# Fitting a minibinder to a phage integrase SAM-like domain

The starting design is an 83-residue minibinder: GIQLNITSKEGKLTAWIFEDPNDDEGLPYWVVLEVNMKNGEEDEHEIDAYTKDELIKQLEEYADKTNYKELVDAVIDFIKMVL

Its target is a bacterial phage integrase SAM-like domain-containing protein: MENFLFEEFSRRYKITGASSSVKQIYRLINHFLEFVTHKYPYVKKIEMINQDHRNAFYRYLKKKGQQGKISKSYIKDYLYAANKLFKEIGKPELCYDVSKILKSFESIKTIDVTLEEFNNIKTCRRKYGKVIVP

Predicted structure:
Amino acid sequence: MENFLFEEFSRRYKITGASSSVKQIYRLINHFLEFVTHKYPYVKKIEMINQDHRNAFYRYLKKKGQQGKISKSYIKDYLYAANKLFKEIGKPELCYDVSKILKSFESIKTIDVTLEEFNNIKTCRRKYGKVIVP
Amino acid sequence: GIQLNITSKEGKLTAWIFEDPNDDEGLPYWVVLEVNMKNGEEDEHEIDAYTKDELIKQLEEYADKTNYKELVDAVIDFIKMVL
Repeated sequence: MENFLFEEFSRRYKITGASSSVKQIYRLINHFLEFVTHKYPYVKKIEMINQDHRNAFYRYLKKKGQQGKISKSYIKDYLYAANKLFKEIGKPELCYDVSKILKSFESIKTIDVTLEEFNNIKTCRRKYGKVIVP
Repeated sequence: GIQLNITSKEGKLTAWIFEDPNDDEGLPYWVVLEVNMKNGEEDEHEIDAYTKDELIKQLEEYADKTNYKELVDAVIDFIKMVL
């Protein structure tokens, strides 16, 4: 599917800076806009980009980052590129707090249980804020 | 977050559970369920909620519609004990 939002953005707005940095920023903006058009096909214009789309992209990046499929450095680049898009379209309130988001990427705790094992420990109600597992 | 992997004789359910009541970049409660049953049934179900009670209610509604209710109920019980 063609990315008509990226074509509209590129025509109407200019990202300034060093040319190599600008190329990368546009590529990452294109990826954000592809995500929006894929998940929200009713979004026909740049002006329709809103908090729902911004939050969905954050959750997408968070899931991939927690699964180890994308680095923190690449997530940082995506978030900064999206922030430049939000500022250019006049919606700075959508901007991510990048440093806060990167700090929120904690390691995943993995718990493996059988249903039988889990049901056996359920009779012991937690009193100290931690799940007790074998 | 937490990855809870529950295995039974009928299949496996993985719950990715994220709780961050101070996370104003997303919703405080976000759960992804991945189901792989031995009979070949598969599903991926995602829930987000502003409160623990909303999360549990949505999980209960999902559980009632599935053929693997026991696995989903275990996730609900885990959330009640931990969150």

The binder's first strand pairs with the target backbone from Lys109 to Leu115, and its second helix rests on target Phe118 and Lys122. Its other strands and an acidic loop face a target helix bearing Arg54, Arg59, Lys62 and Lys63.

Nothing is measured in a lab: both structures and outcomes are computed predictions. Each mutant is built on and compared with the reference, the best design so far, which changes only where stated. Residues are the binder's unless assigned to the target.

## Mutant 1

First-strand Asn5 hydrogen-bonds to target Asp112. Would you expect glutamine in its place to loosen the binder's hold?

No, the predicted hold is about the same. That bond goes, but the backbone pairing survives and probably matters more.

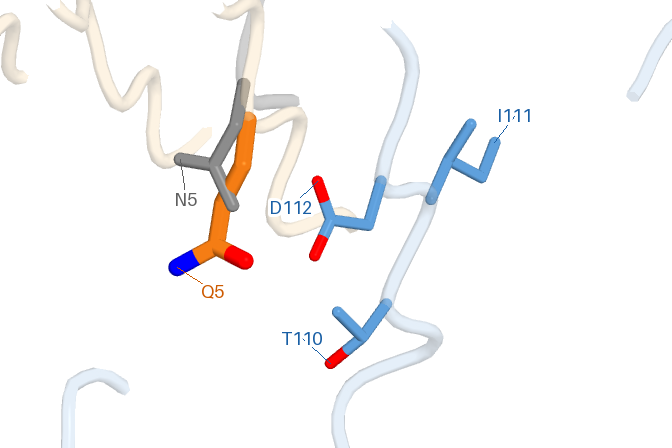
Glutamine (orange) replaces Asn5 (gray) beside target Thr110, Ile111 and Asp112 (blue). Here and below, any dashes link polar atoms that lie close in one sampled model; the text counts only contacts that most of the models share.

## Mutant 2

Glu25, in the loop, forms a salt bridge with target Arg54 and touches target Tyr58. With arginine in its place, does binding go up, go down or stay flat?

Predicted binding stays flat. Arg25 meets target Asn55 and lies near the like-charged target Arg59. Asp24 takes over the bridge, perhaps compensating.

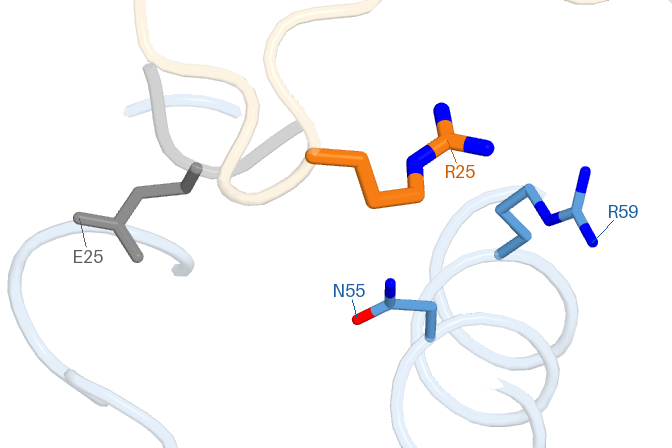
Arginine replaces Glu25 near target Asn55 and Arg59, with the old binder overlaid on the new pose.

## Mutant 3

Gln3 pairs with the target strand and touches its Thr110; fourth-strand Asp48 bridges to target Arg59. Is binding worse with lysine in place of Gln3 and tyrosine in place of Asp48?

No, it is predicted to be better, and this becomes the reference. Lys3 keeps the old contacts, while Tyr48 lies against target Arg59, which now bridges to Asp23. Neither replacement can be credited alone.

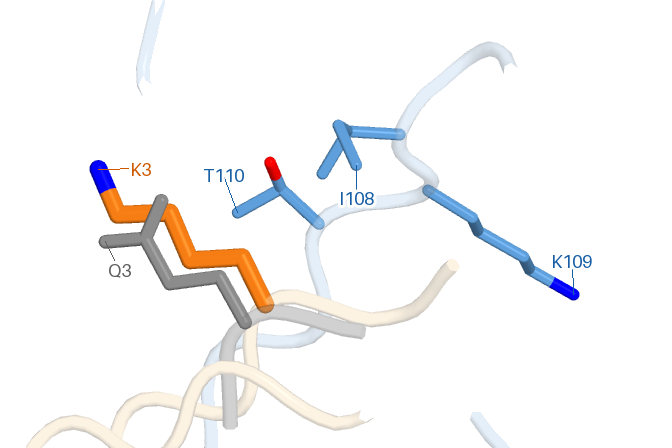
Lysine replaces Gln3 beside target Ile108, Lys109 and Thr110.

## Mutant 4

Second-strand Phe18 nestles against target Gln66, Glu106 and Ile108. Would tyrosine in its place loosen the hold?

Yes, the modelled hold loosens. Tyr18 keeps only target Gln66, suggesting that the added hydroxyl fits poorly.

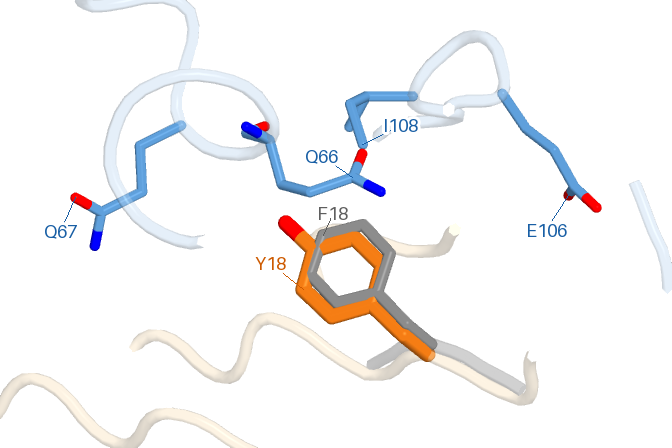
Tyrosine replaces Phe18 near target Gln66, Gln67, Glu106 and Ile108.

## Mutant 5

Glu44 and Asp77 bridge to target Lys63 and Lys122 respectively, and Tyr48 touches target Arg59. Up, down or flat: where does binding go with histidine in place of Glu44, serine in place of Tyr48 and threonine in place of Asp77?

Down, by prediction. His44 and Ser48, on the fourth strand, hardly reach their partners, and Thr77, on the second helix, keeps only target Phe118. Any of these losses could contribute.

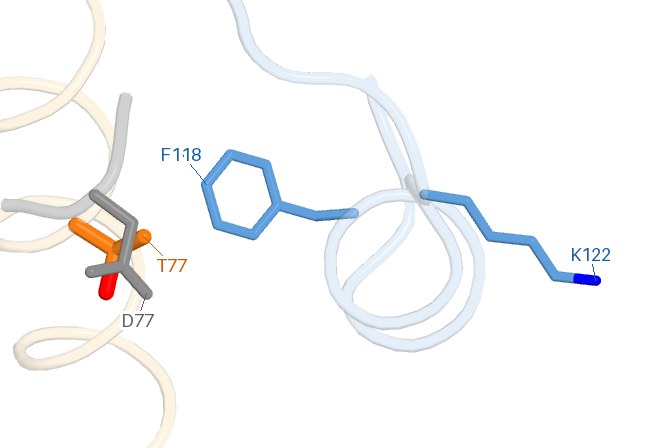
Threonine replaces Asp77 near target Phe118 and Lys122.

## Mutant 6

Glu25 now touches target Asn55 and bridges to target Arg59. Is aspartate in its place worse for binding?

No, the predictions are comparable. The shorter acid keeps both contacts and adds target Tyr58, apparently doing much the same job.

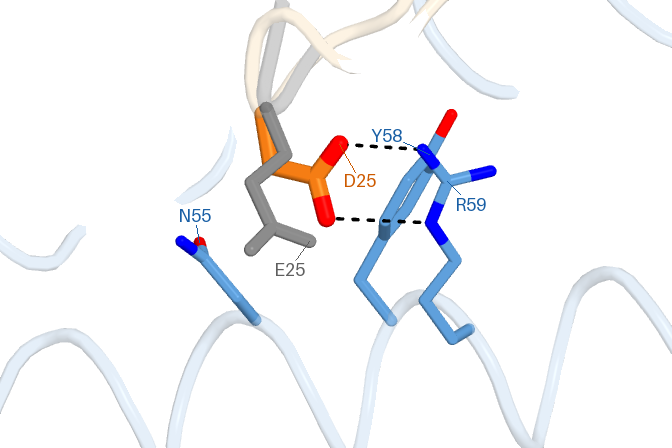
Aspartate replaces Glu25 beside target Asn55, Tyr58 and Arg59.

## Mutant 7

Second-strand Trp16 rests on target Gln67; Asp24 bridges to target Arg54 and touches target Tyr58 and Ile101. Would tyrosine in place of Trp16, with glutamate in place of Asp24, loosen the hold?

Yes, the computed hold weakens. Tyr16 adds target Gln66, while Glu24 keeps the bridge but loses a backbone hydrogen bond to target Tyr58. Either replacement could be responsible.

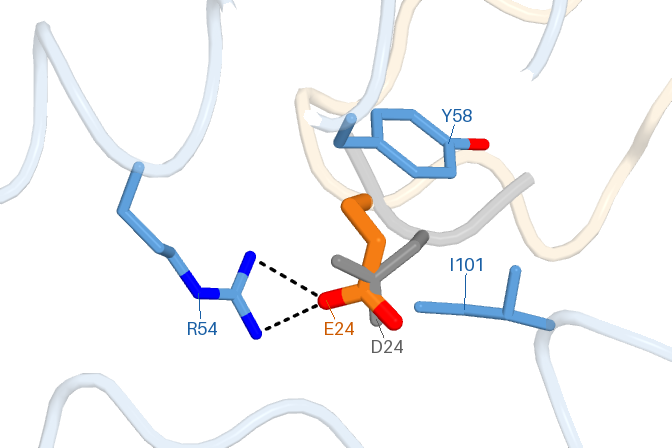
Glutamate replaces Asp24 near target Arg54, Tyr58 and Ile101.

## Mutant 8

First-strand Leu4 touches target Ile111, while Glu25 and Glu46 bridge to target Arg59 and Lys63 respectively. Is binding up, down or flat with phenylalanine in place of Leu4 and aspartate in place of both glutamates?

Predicted binding is up, and all three replacements join the reference. Phe4 and Ile6 both gain target Val113 and Phe118, the bridges persist, and Asp25 hydrogen-bonds to target Asn55. Fuller hydrophobic packing is a plausible cause, since Asp25 alone changes little, but Phe4 is not tested separately.

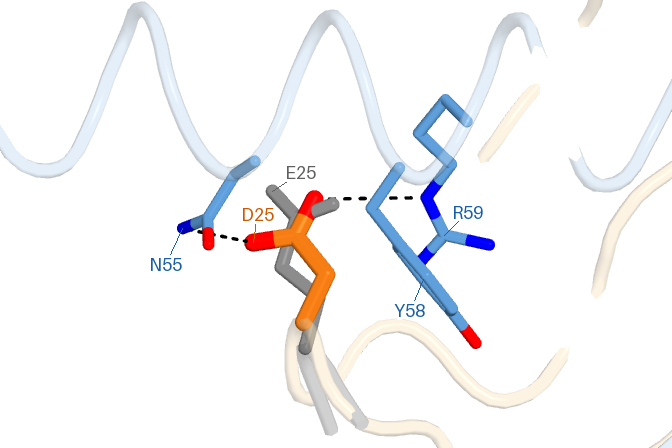
Aspartate replaces Glu25 near target Asn55, Tyr58 and Arg59.

## Mutant 9

Glu70, on the second helix, touches target Leu115. Is aspartate in its place worse for binding?

No, the two are comparable in prediction. The contact remains, so the extra length seems unnecessary.

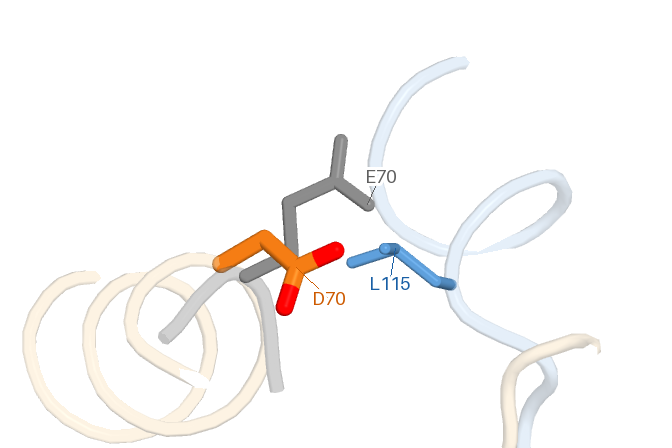
Aspartate replaces Glu70 beside target Leu115.

## Mutant 10

Third-strand Val32 lies against target Lys63. Would glutamate in its place loosen the hold?

Yes, the predicted hold loosens greatly. Glu32 gains a salt bridge to that lysine, but Asp23 and Asp24 lose theirs to the target. With Glu44 and Asp46 already nearby, another acid may crowd the site and shift the binder.

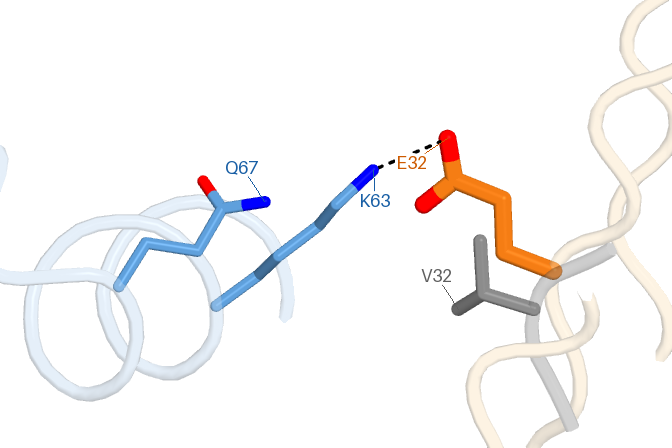
Glutamate replaces Val32 near target Lys63 and Gln67.

## Mutant 11

First-strand Ser8 touches target Leu115. Is binding up, down or flat with glycine in its place?

Flat, as modelled. Gly8 only grazes the leucine, so the serine contact probably contributes little.

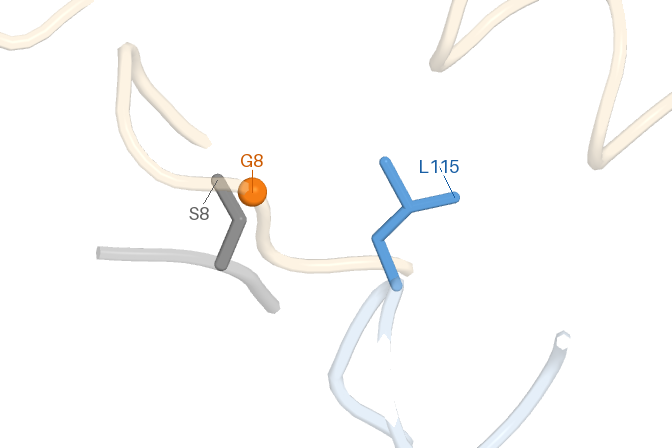
Glycine replaces Ser8 beside target Leu115.

## Mutant 12

Asp24 bridges to target Arg54 and touches target Tyr58 and Ile101. Is proline in its place worse for binding?

No, predicted binding improves, making this the reference. Pro24 gives up the bridge and settles against target Asn55 and Tyr58, while Asp20 gains a hydrogen bond to that tyrosine. Proline's rigid ring may steady a useful loop shape.

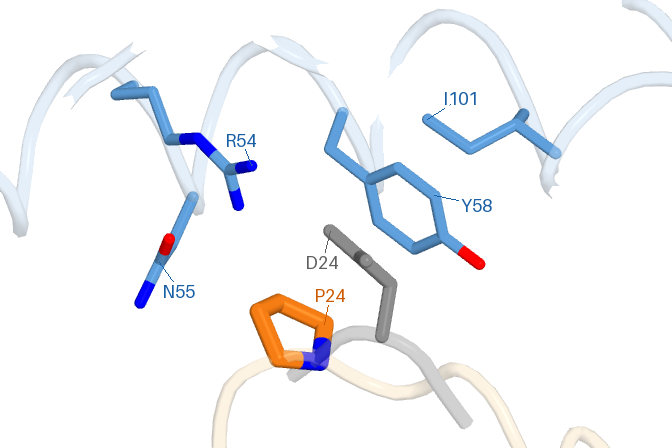
Proline replaces Asp24 near target Arg54, Asn55, Tyr58 and Ile101.

## Mutant 13

Asp25 hydrogen-bonds to target Asn55 and bridges to target Arg59. Would asparagine in its place loosen the hold?

No, the computed hold tightens, and Asn25 enters the reference. It keeps the hydrogen bond and lies against the arginine. Charge seems dispensable here, though the contacts do not explain the gain.

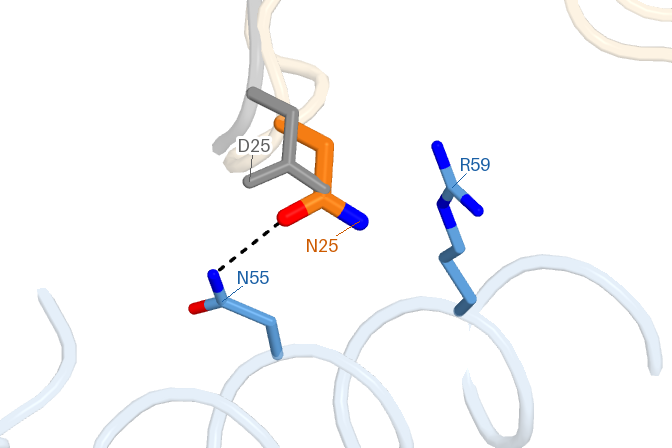
Asparagine replaces Asp25 beside target Asn55 and Arg59.

## Mutant 14

Pro28, in the loop, makes no lasting contact with the target. Is binding up, down or flat with lysine in its place?

Predicted binding is down. Lys28 finds no steady partner either, and Glu19 loses a backbone hydrogen bond to target Glu106. The effect may be indirect, through a more flexible loop.

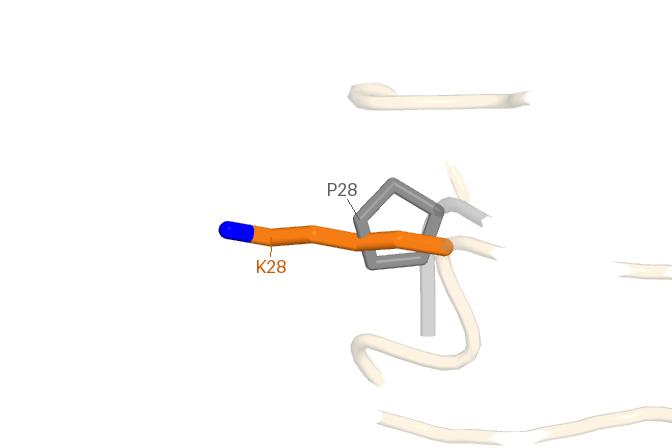
Lysine replaces Pro28, with no target residue near enough to draw.

## Mutant 15

Asn5 hydrogen-bonds to target Asp112, and Trp16 rests on target Gln67. Is binding worse with glutamine in place of Asn5 and tyrosine in place of Trp16?

Yes, it is predicted to be far worse. Gln5 loses that bond, while Tyr16 keeps its neighbour. Glutamine alone is tolerated in mutant 1, so suspicion falls on tyrosine.

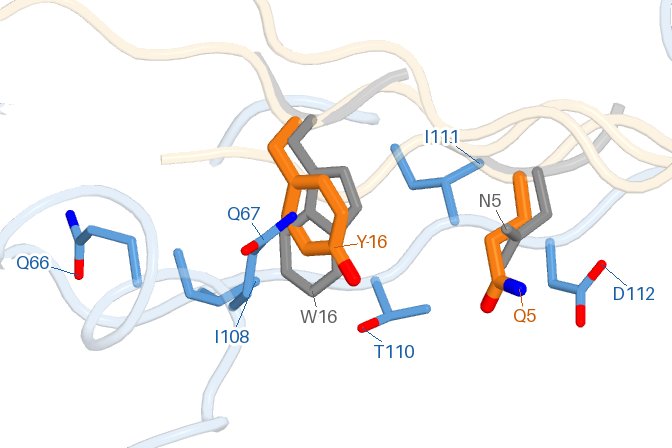
Glutamine replaces Asn5 and tyrosine replaces Trp16, shown with target Gln66, Gln67, Ile108, Thr110, Ile111 and Asp112.

## Mutant 16

Phe18 still meets target Gln66, Glu106 and Ile108. Would tyrosine in its place loosen this reference's hold?

Yes, the modelled hold weakens sharply. Tyr18 hydrogen-bonds to target Gln66 and touches target Lys62, but leaves target Glu106 and Ile108. The new bond apparently cannot repay the lost packing.

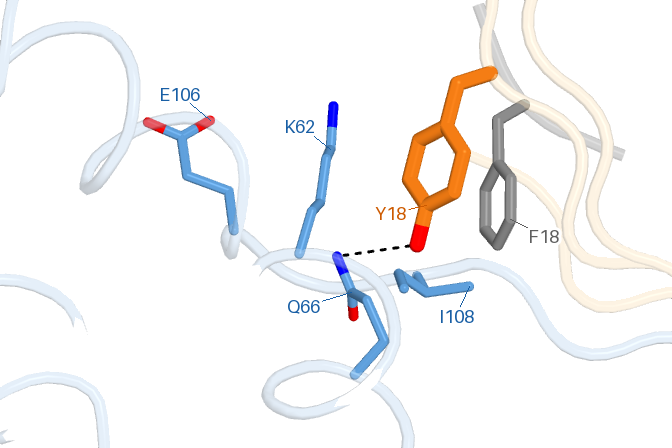
Tyrosine replaces Phe18 near target Lys62, Gln66, Glu106 and Ile108.

## Mutant 17

Tyr48 lies against target Arg59. Is binding up, down or flat with histidine in its place?

Flat, by prediction. His48 keeps the contact, suggesting that either planar ring suits the arginine.

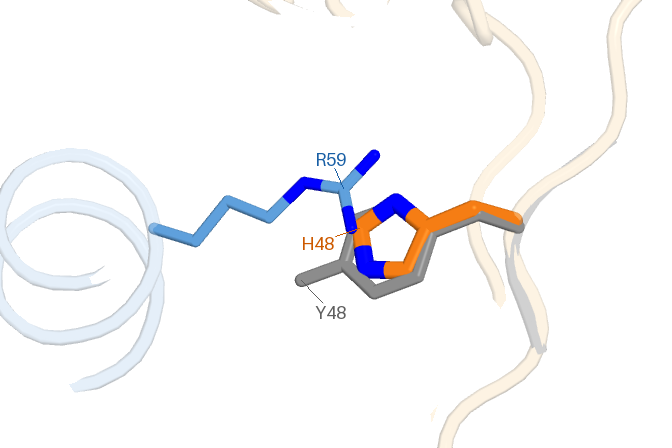
Histidine replaces Tyr48 beside target Arg59.

## Mutant 18

First-strand Ile6 touches target Val113, Thr114, Leu115 and Phe118; Trp16 touches target Gln67. Is binding worse with valine in place of Ile6 and tyrosine in place of Trp16?

Yes, computed binding is much worse. The smaller Val6 loses target Thr114 and Phe118, Tyr16 adds target Gln66, and Phe18 leaves target Ile108. Valine's share of the decline is uncertain.

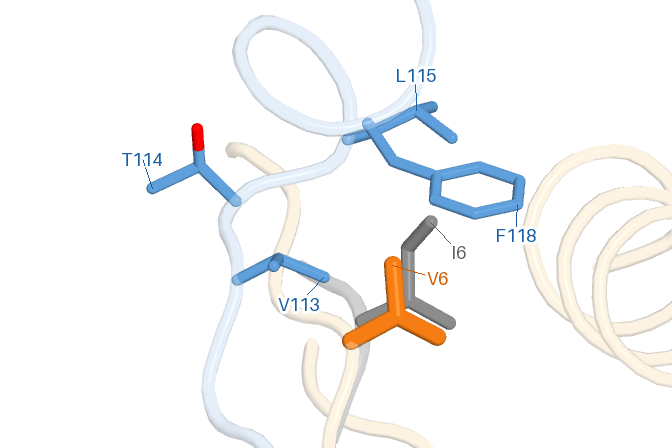
Valine replaces Ile6 near target Val113, Thr114, Leu115 and Phe118.

## Mutant 19

Trp16 rests on target Gln67. Would tyrosine in its place, with nothing else changed, loosen the hold?

Yes, the predicted hold loosens greatly, so this replacement could account for mutants 7, 15 and 18. Tyr16 still touches target Gln67, leaving the drop unexplained by contacts; tryptophan's larger ring may matter.

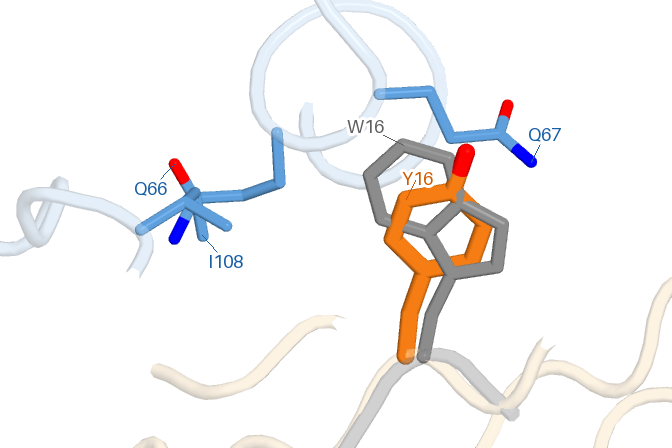
Tyrosine replaces Trp16 near target Gln66, Gln67 and Ile108.

## What this target wants

The best design is mutant 13: GIKFNITSKEGKLTAWIFEDPNDPNGLPYWVVLEVNMKNGEEDEHDIYAYTKDELIKQLEEYADKTNYKELVDAVIDFIKMVL

It carries Lys3, Phe4, Pro24, Asn25, Asp46 and Tyr48, and is predicted to bind far better than the start.

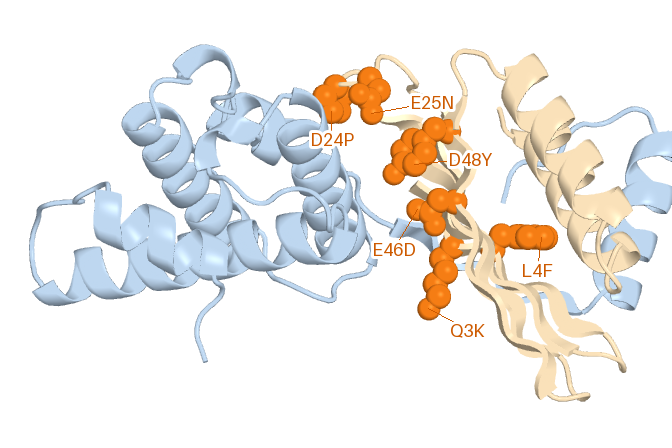
The final complex shows the target in pale blue and the binder in pale orange, with side chains changed from the start as orange spheres.

The predictions favor a first strand that pairs with the target's backbone, with bulky hydrophobic side chains at positions 4 and 6 joining the second helix around target Phe118. Against the target's basic helix, they favor Trp16, Phe18 and a nonpolar Val32. The best design also keeps acids at 44, 46 and 77 opposite target lysines, and a ring at 48. In the loop, they favor proline at 24 and 28 and a neutral hydrogen-bonding side chain at 25.

Positions 5, 8 and 70 tolerate the modest replacements tried. The predictions argue against tyrosine at 16 or 18, lysine at 28 and glutamate at 32: even on this positively charged surface, an extra salt bridge can accompany a poorer fit.